# A nanobody against a Psychrobacter DUF3168 protein

A proline set within a helix was the most distinctive residue of this site on the DUF3168 domain-containing protein from Psychrobacter. Around it lay a mostly helical surface of aliphatic, polar and charged side chains.

Target sequence, possibly one domain of the protein: MDASKLIKSVLDPIVAGRVYPLKVPETAAAIVKGKPYIVYTPITSIDITTDDGHTGHERVPIQIDVYATTYGEANDTMKLALKQISNNIEGAAFDGRSPFPDPDLYRQTADIRIWGTIF

Starting nanobody: QVQLQESGGGLVQPGGSLRLSCAASGSTSSIYRMGWYRQDPGKGRELVALIYSNGFPQYAGSVKGRFTISRDNAKNTVYLEMSSLKPEDTAVYYCNARSLDRDGNTYSFWGQGTQVTVSS

Every verdict on binding here came from scoring a predicted structure, and nothing was measured. Residues are numbered sequentially along each chain, without an antibody numbering scheme.

In the starting binder, Y32 of CDR1 lay against target P13, Q84 and N88, and both it and R33 hydrogen-bonded to that asparagine. Y52, N54 and F56 of CDR2 covered target K5, L6, S9 and V10. In CDR3, L100 met target P13 and Q84, while R98 and N105 hydrogen-bonded to the target's N87 backbone and K83, respectively. Each round mutated the best design so far, called the parent.

## 1. N54G and L100I

With N54G and L100I, the design scored below the parent. Glycine gave up the hydrogen bond to target S9, and isoleucine only grazed target P13, I14 and Q84. Binder F56 also left target S9, and binder R98 lost its backbone bond. Either mutation could have been responsible.

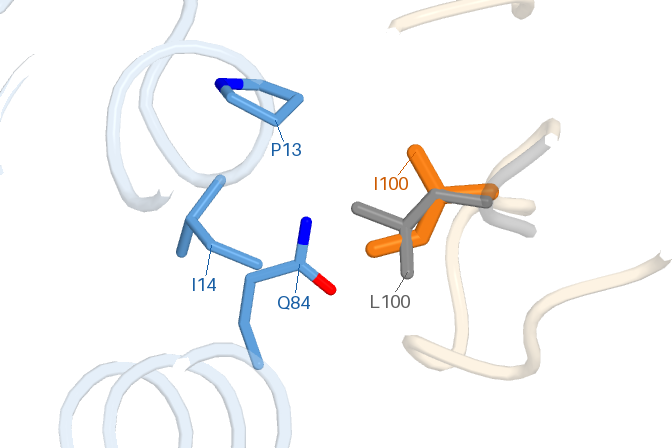
L100I beside target P13, I14 and Q84, with the old side chain gray, the new one orange and target residues blue. Each close-up shows one of several predicted models, with close polar atoms joined by dashes; a bond that most other predictions lack is treated as absent in the text.

## 2. Y32G and G104Y

Y32G with G104Y was predicted to be very harmful, and the binder could not be placed reliably. The pair removed the ring that met target P13 and N88, and added bulk where a CDR3 glycine had skimmed target L80, K83 and N87.

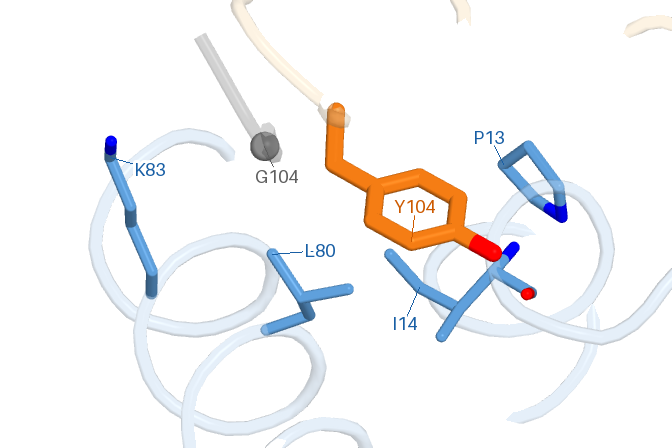
G104Y laid onto the parent's pose, near target P13, I14, L80 and K83.

## 3. Y52H and L100Q

Y52H and L100Q made binding far less likely, by the model. No dependable pose emerged. Both substitutions put more polar side chains against partly nonpolar surfaces, target L6 and V10 for the first and P13 for the second, which may have weakened packing.

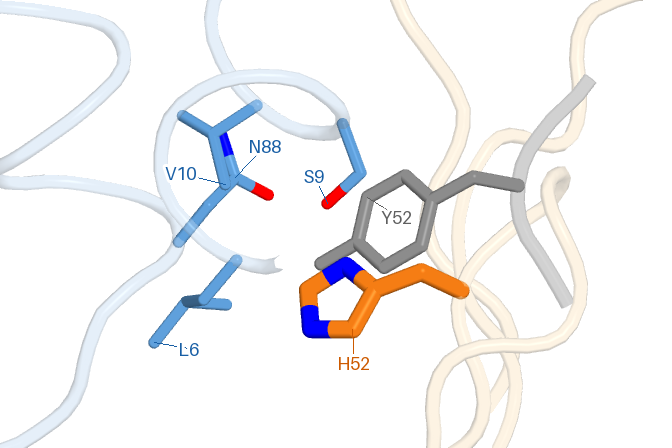
Y52H with target L6, S9, V10 and N88.

## 4. Y32V and L100F

The variant carrying Y32V and L100F scored far below the parent. Its placement was uncertain. Both original residues had rested on target P13 and Q84, and a ring at binder position 100 apparently could not make up for removing the one at 32.

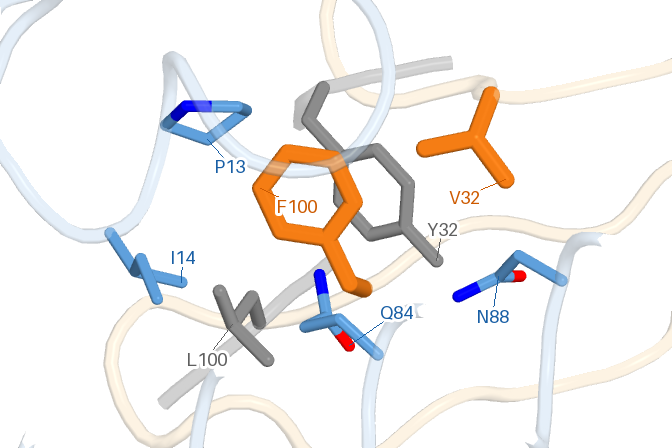
L100F and Y32V with target P13, I14, Q84 and N88.

## 5. L100Q and G104L

Pairing L100Q with G104L in CDR3 was predicted to do severe harm. Without a trustworthy pose the cause stayed open, though an amide beside target P13 and crowding near target L80 were both plausible.

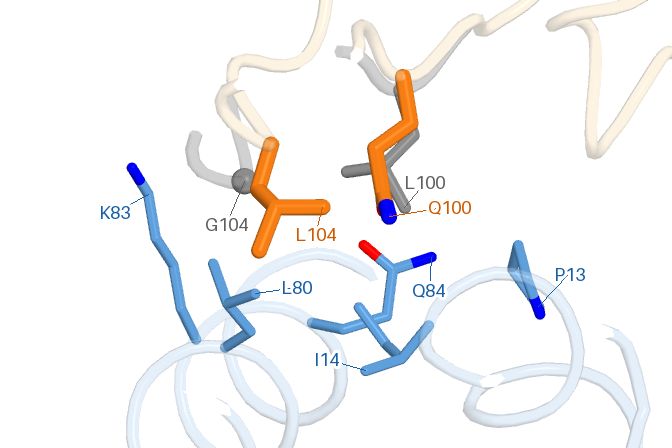
L100Q and G104L laid onto the parent's pose, with target P13, I14, L80, K83 and Q84.

## 6. N54S and L100V

With N54S and L100V, the design scored above the parent, and both mutations were carried forward. Serine kept the hydrogen bond to target S9, while valine held target P13 but no longer packed against Q84. Binder F56 lost its contact with target S9. Shorter side chains may have fitted more comfortably, but the contacts did not explain the gain, and neither mutation was tested alone.

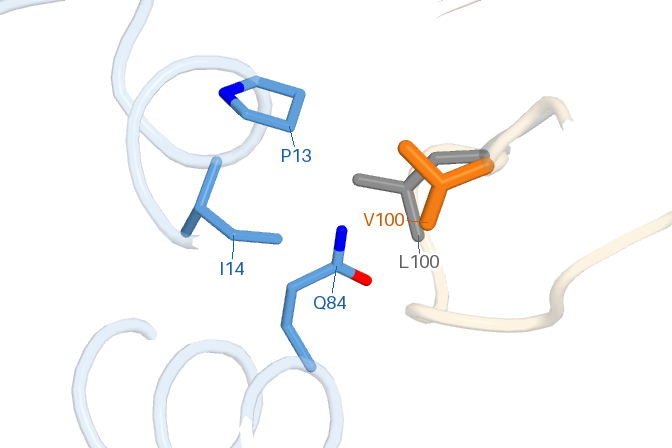
L100V with target P13, I14 and Q84.

## 7. Y52W

Y52W alone was predicted to be helpful and joined the parent. Tryptophan retained the tyrosine's contacts with target L6, S9 and V10 and also reached N88. The larger ring probably helped by spanning both helical stretches of the site, enough to outweigh the loss of binder R33's hydrogen bond to target N88.

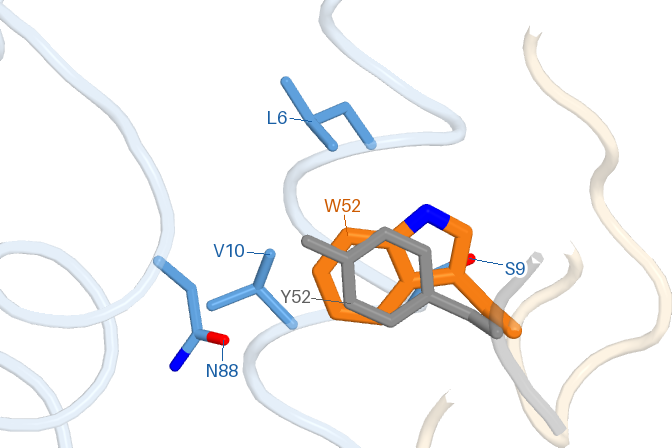
Y52W with target L6, S9, V10 and N88.

## 8. Y32F and W52F

Y32F together with W52F scored far below the new parent. Binder F32 still lay against target P13 and N88 but lacked the hydroxyl for a hydrogen bond, and binder F52 fell short of N88. In CDR3, D103 lost its backbone bond to target K83, and T106 came away from target N87. Both mutations loosened the hold on target N88, a likely reason for the drop.

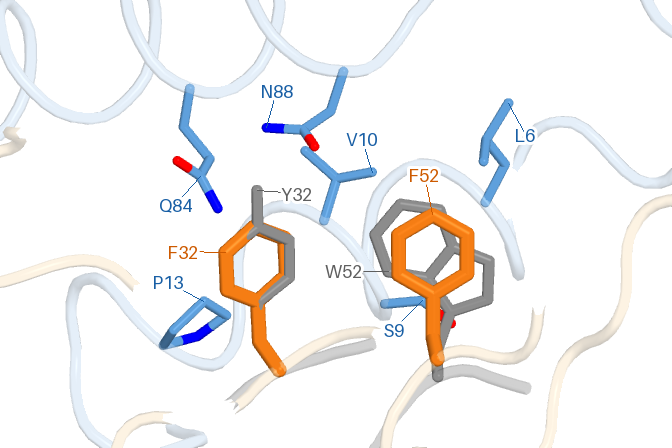
W52F and Y32F with target L6, S9, V10, P13, Q84 and N88.

## 9. Y32H

Y32H left the design much less likely to bind, by the model. This mutation was enough by itself to make the pose unreliable. Histidine is aromatic and can hydrogen-bond, but it is shorter than tyrosine and probably could not cover target P13 while bonding to N88.

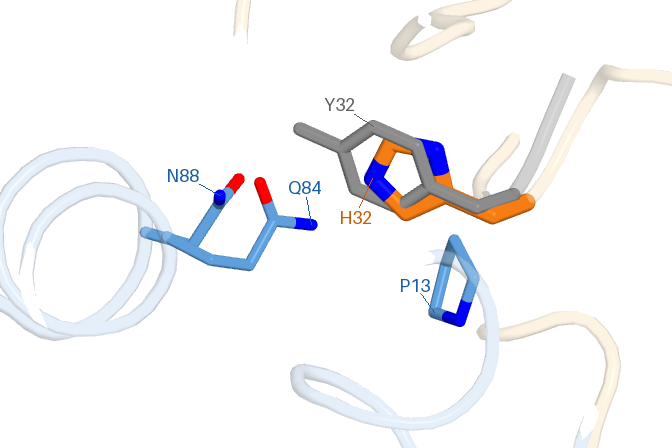
Y32H with target P13, Q84 and N88.

## 10. S54D

The single mutation S54D was predicted to be very harmful. Serine had sat against target S9 and hydrogen-bonded to it, whereas the variant had no credible placement. Despite the target lysines nearby, a carboxylate may have been costly to bury or repelled by target D12.

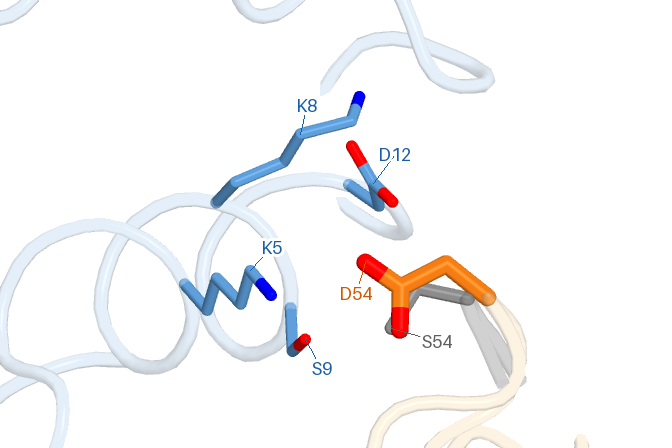
S54D laid onto the parent's pose, near target K5, K8, S9 and D12.

## 11. F56Q

F56Q scored below the parent. Phenylalanine had covered target D2, K5 and L6, while glutamine met target M1 and K5, and binder Q58 also picked up M1. These contacts at the chain's end seemed a poor exchange for a ring against the leucine.

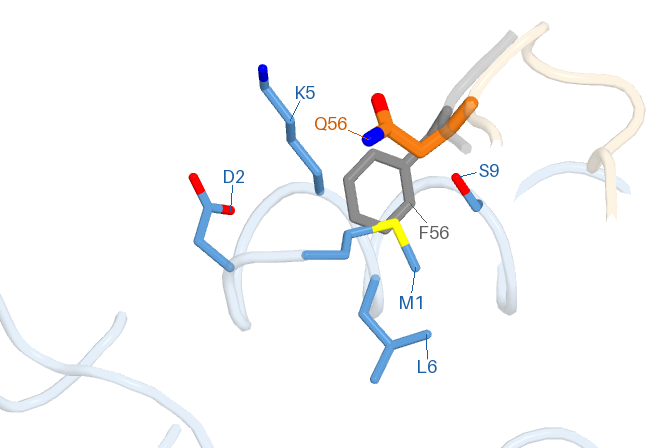
F56Q with target M1, D2, K5, L6 and S9.

## 12. V100Y and G104I

V100Y and G104I made binding much less likely, by the model. The complex could not be modelled with confidence. Both enlarged small CDR3 residues, one against target P13 and the other near target L80, K83 and N87, so crowding was a reasonable guess.

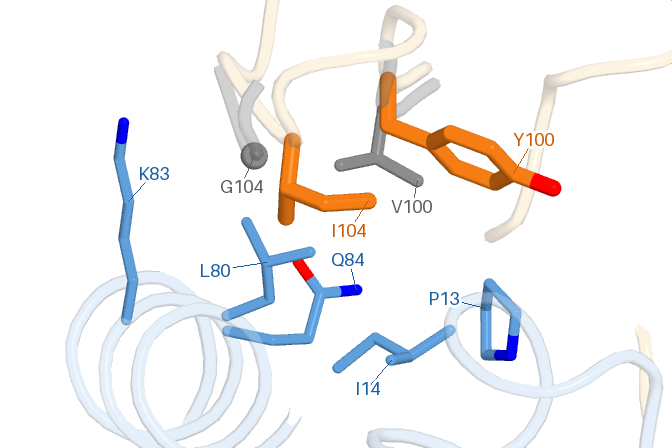
G104I and V100Y with target P13, I14, L80, K83 and Q84.

## 13. G104R

On its own, G104R scored far below the parent. Arginine lay against target I14 and L80 and hydrogen-bonded to T77 and the I14 backbone, and binder R33 regained its bond to target N88. However, binder Y32 lost both its packing and its bond with N88, and binder F56 left target D2. The new contacts apparently came at the expense of more valuable ones.

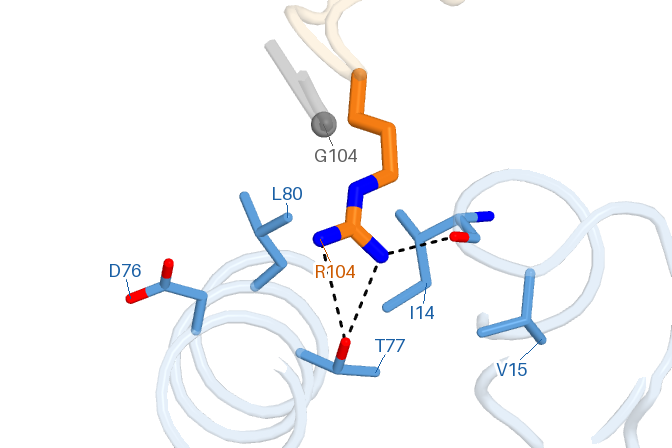
G104R with target I14, V15, D76, T77 and L80, the parent laid onto the variant's pose.

## 14. R33Q and D103R

R33Q with D103R was predicted to be harmful. Binder position 33 only brushed target N88 before and after. At binder position 103, the backbone bond to target K83 gave way to glancing contact with L80 and K83. Placing a positive charge near that lysine may have shifted the loop, though the mutations were not separated.

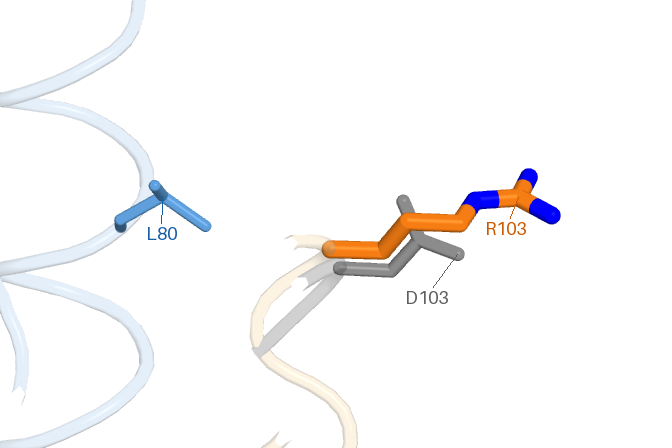
D103R beside target L80.

## 15. Y32Q and F56Y

After Y32Q and F56Y, the design was far less likely to bind, by the model. It settled into no reliable pose. Losing the tyrosine over target P13 and N88 could have sufficed, as round 9 suggested, so the effect of a hydroxyl at binder position 56 remained unknown.

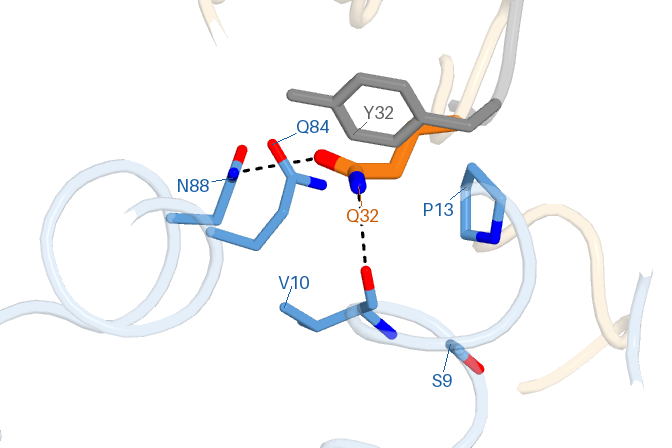
Y32Q with target S9, V10, P13, Q84 and N88.

## 16. W52F and T106G

The combination of W52F and T106G scored far below the parent. Phenylalanine kept target L6, S9 and V10 but again missed N88, and glycine gave up target N87. Binder R98 lost its bonds to both asparagines, and binder D103 its bond to target K83. This side of the interface seemed to loosen, even though binder R33 bonded to target N88 again.

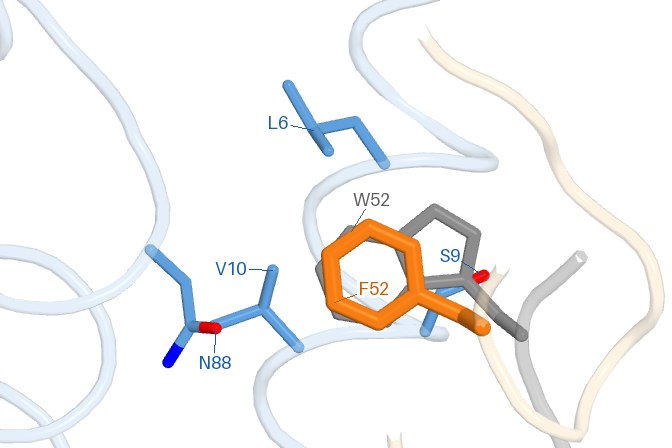
W52F with target L6, S9, V10 and N88.

## 17. R33H and F56L

R33H plus F56L was predicted to be harmful. Histidine, like arginine, hardly met target N88. Leucine kept target K5 but lost D2 and L6, much as glutamine had. Binder R98 also lost its bonds to target N87 and N88, and new contacts from binder Y32 to target Q84 and binder Q58 to target M1 evidently did not compensate.

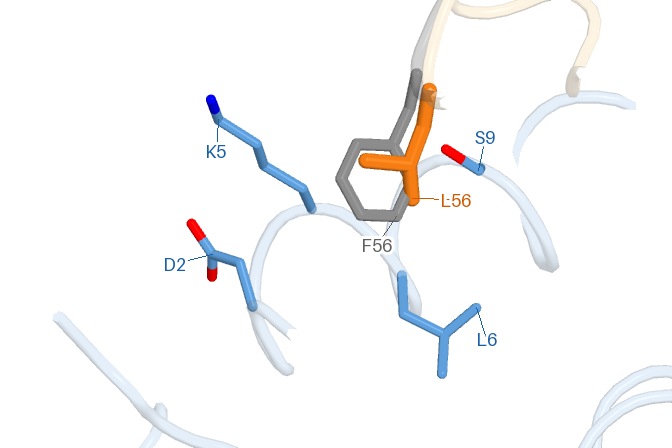
F56L with target D2, K5, L6 and S9.

## 18. T106V and S108D

T106V and S108D made the design more likely to bind, by the model, and both CDR3 mutations were kept. Valine rested against target N87 as the similarly shaped threonine had, and binder position 108 had no consistent target contact before or after. The contacts left the gain unexplained, and neither mutation could be credited alone.

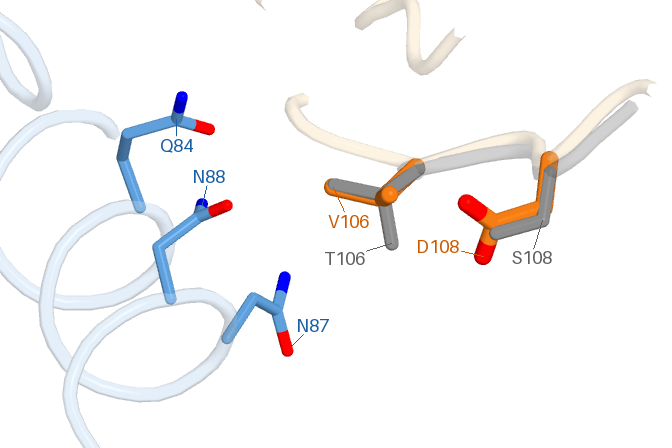
T106V and S108D with target Q84, N87 and N88.

## The final design

The best design came from round 18 and carried Y52W, N54S, L100V, T106V and S108D. It scored far above the starting nanobody, and its interface was predicted with confidence.

Final sequence: QVQLQESGGGLVQPGGSLRLSCAASGSTSSIYRMGWYRQDPGKGRELVALIWSSGFPQYAGSVKGRFTISRDNAKNTVYLEMSSLKPEDTAVYYCNARSVDRDGNVYDFWGQGTQVTVSS

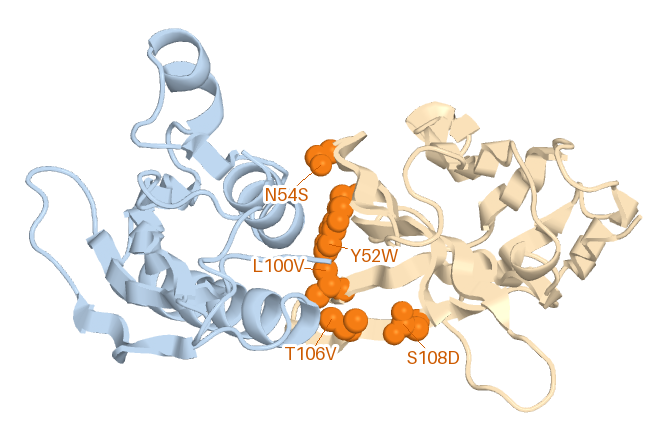
The final complex, with the target pale blue, the binder pale orange and side chains that differ from the start as orange spheres.

## What this target wants from a binder

The predictions favored aromatic side chains converging on target N88. Tyrosine at binder position 32 covered target P13 and hydrogen-bonded to N88, while tryptophan at binder position 52 linked that asparagine to target L6, S9 and V10. In the rest of CDR2, they favored a small, neutral hydrogen-bonding residue at 54 for target S9, and phenylalanine at 56 over target D2, K5 and L6.

The favored CDR3 placed compact valines at 100 and 106 against target P13 and N87, although each arrived with a second mutation. Its R98 hydrogen-bonded to target N88, and its N105 and D103 backbone to target K83.

Single mutations argued against histidine at binder position 32, aspartate at 54, glutamine at 56 and arginine at 104. With less certainty, paired mutations argued against the other replacements of Y32, smaller rings at 52, glutamine or aromatics at 100, and bulky residues generally in place of G104. Overall, the predictions favored preserving the interactions around target P13 and N88 over adding contacts at the edge of the site.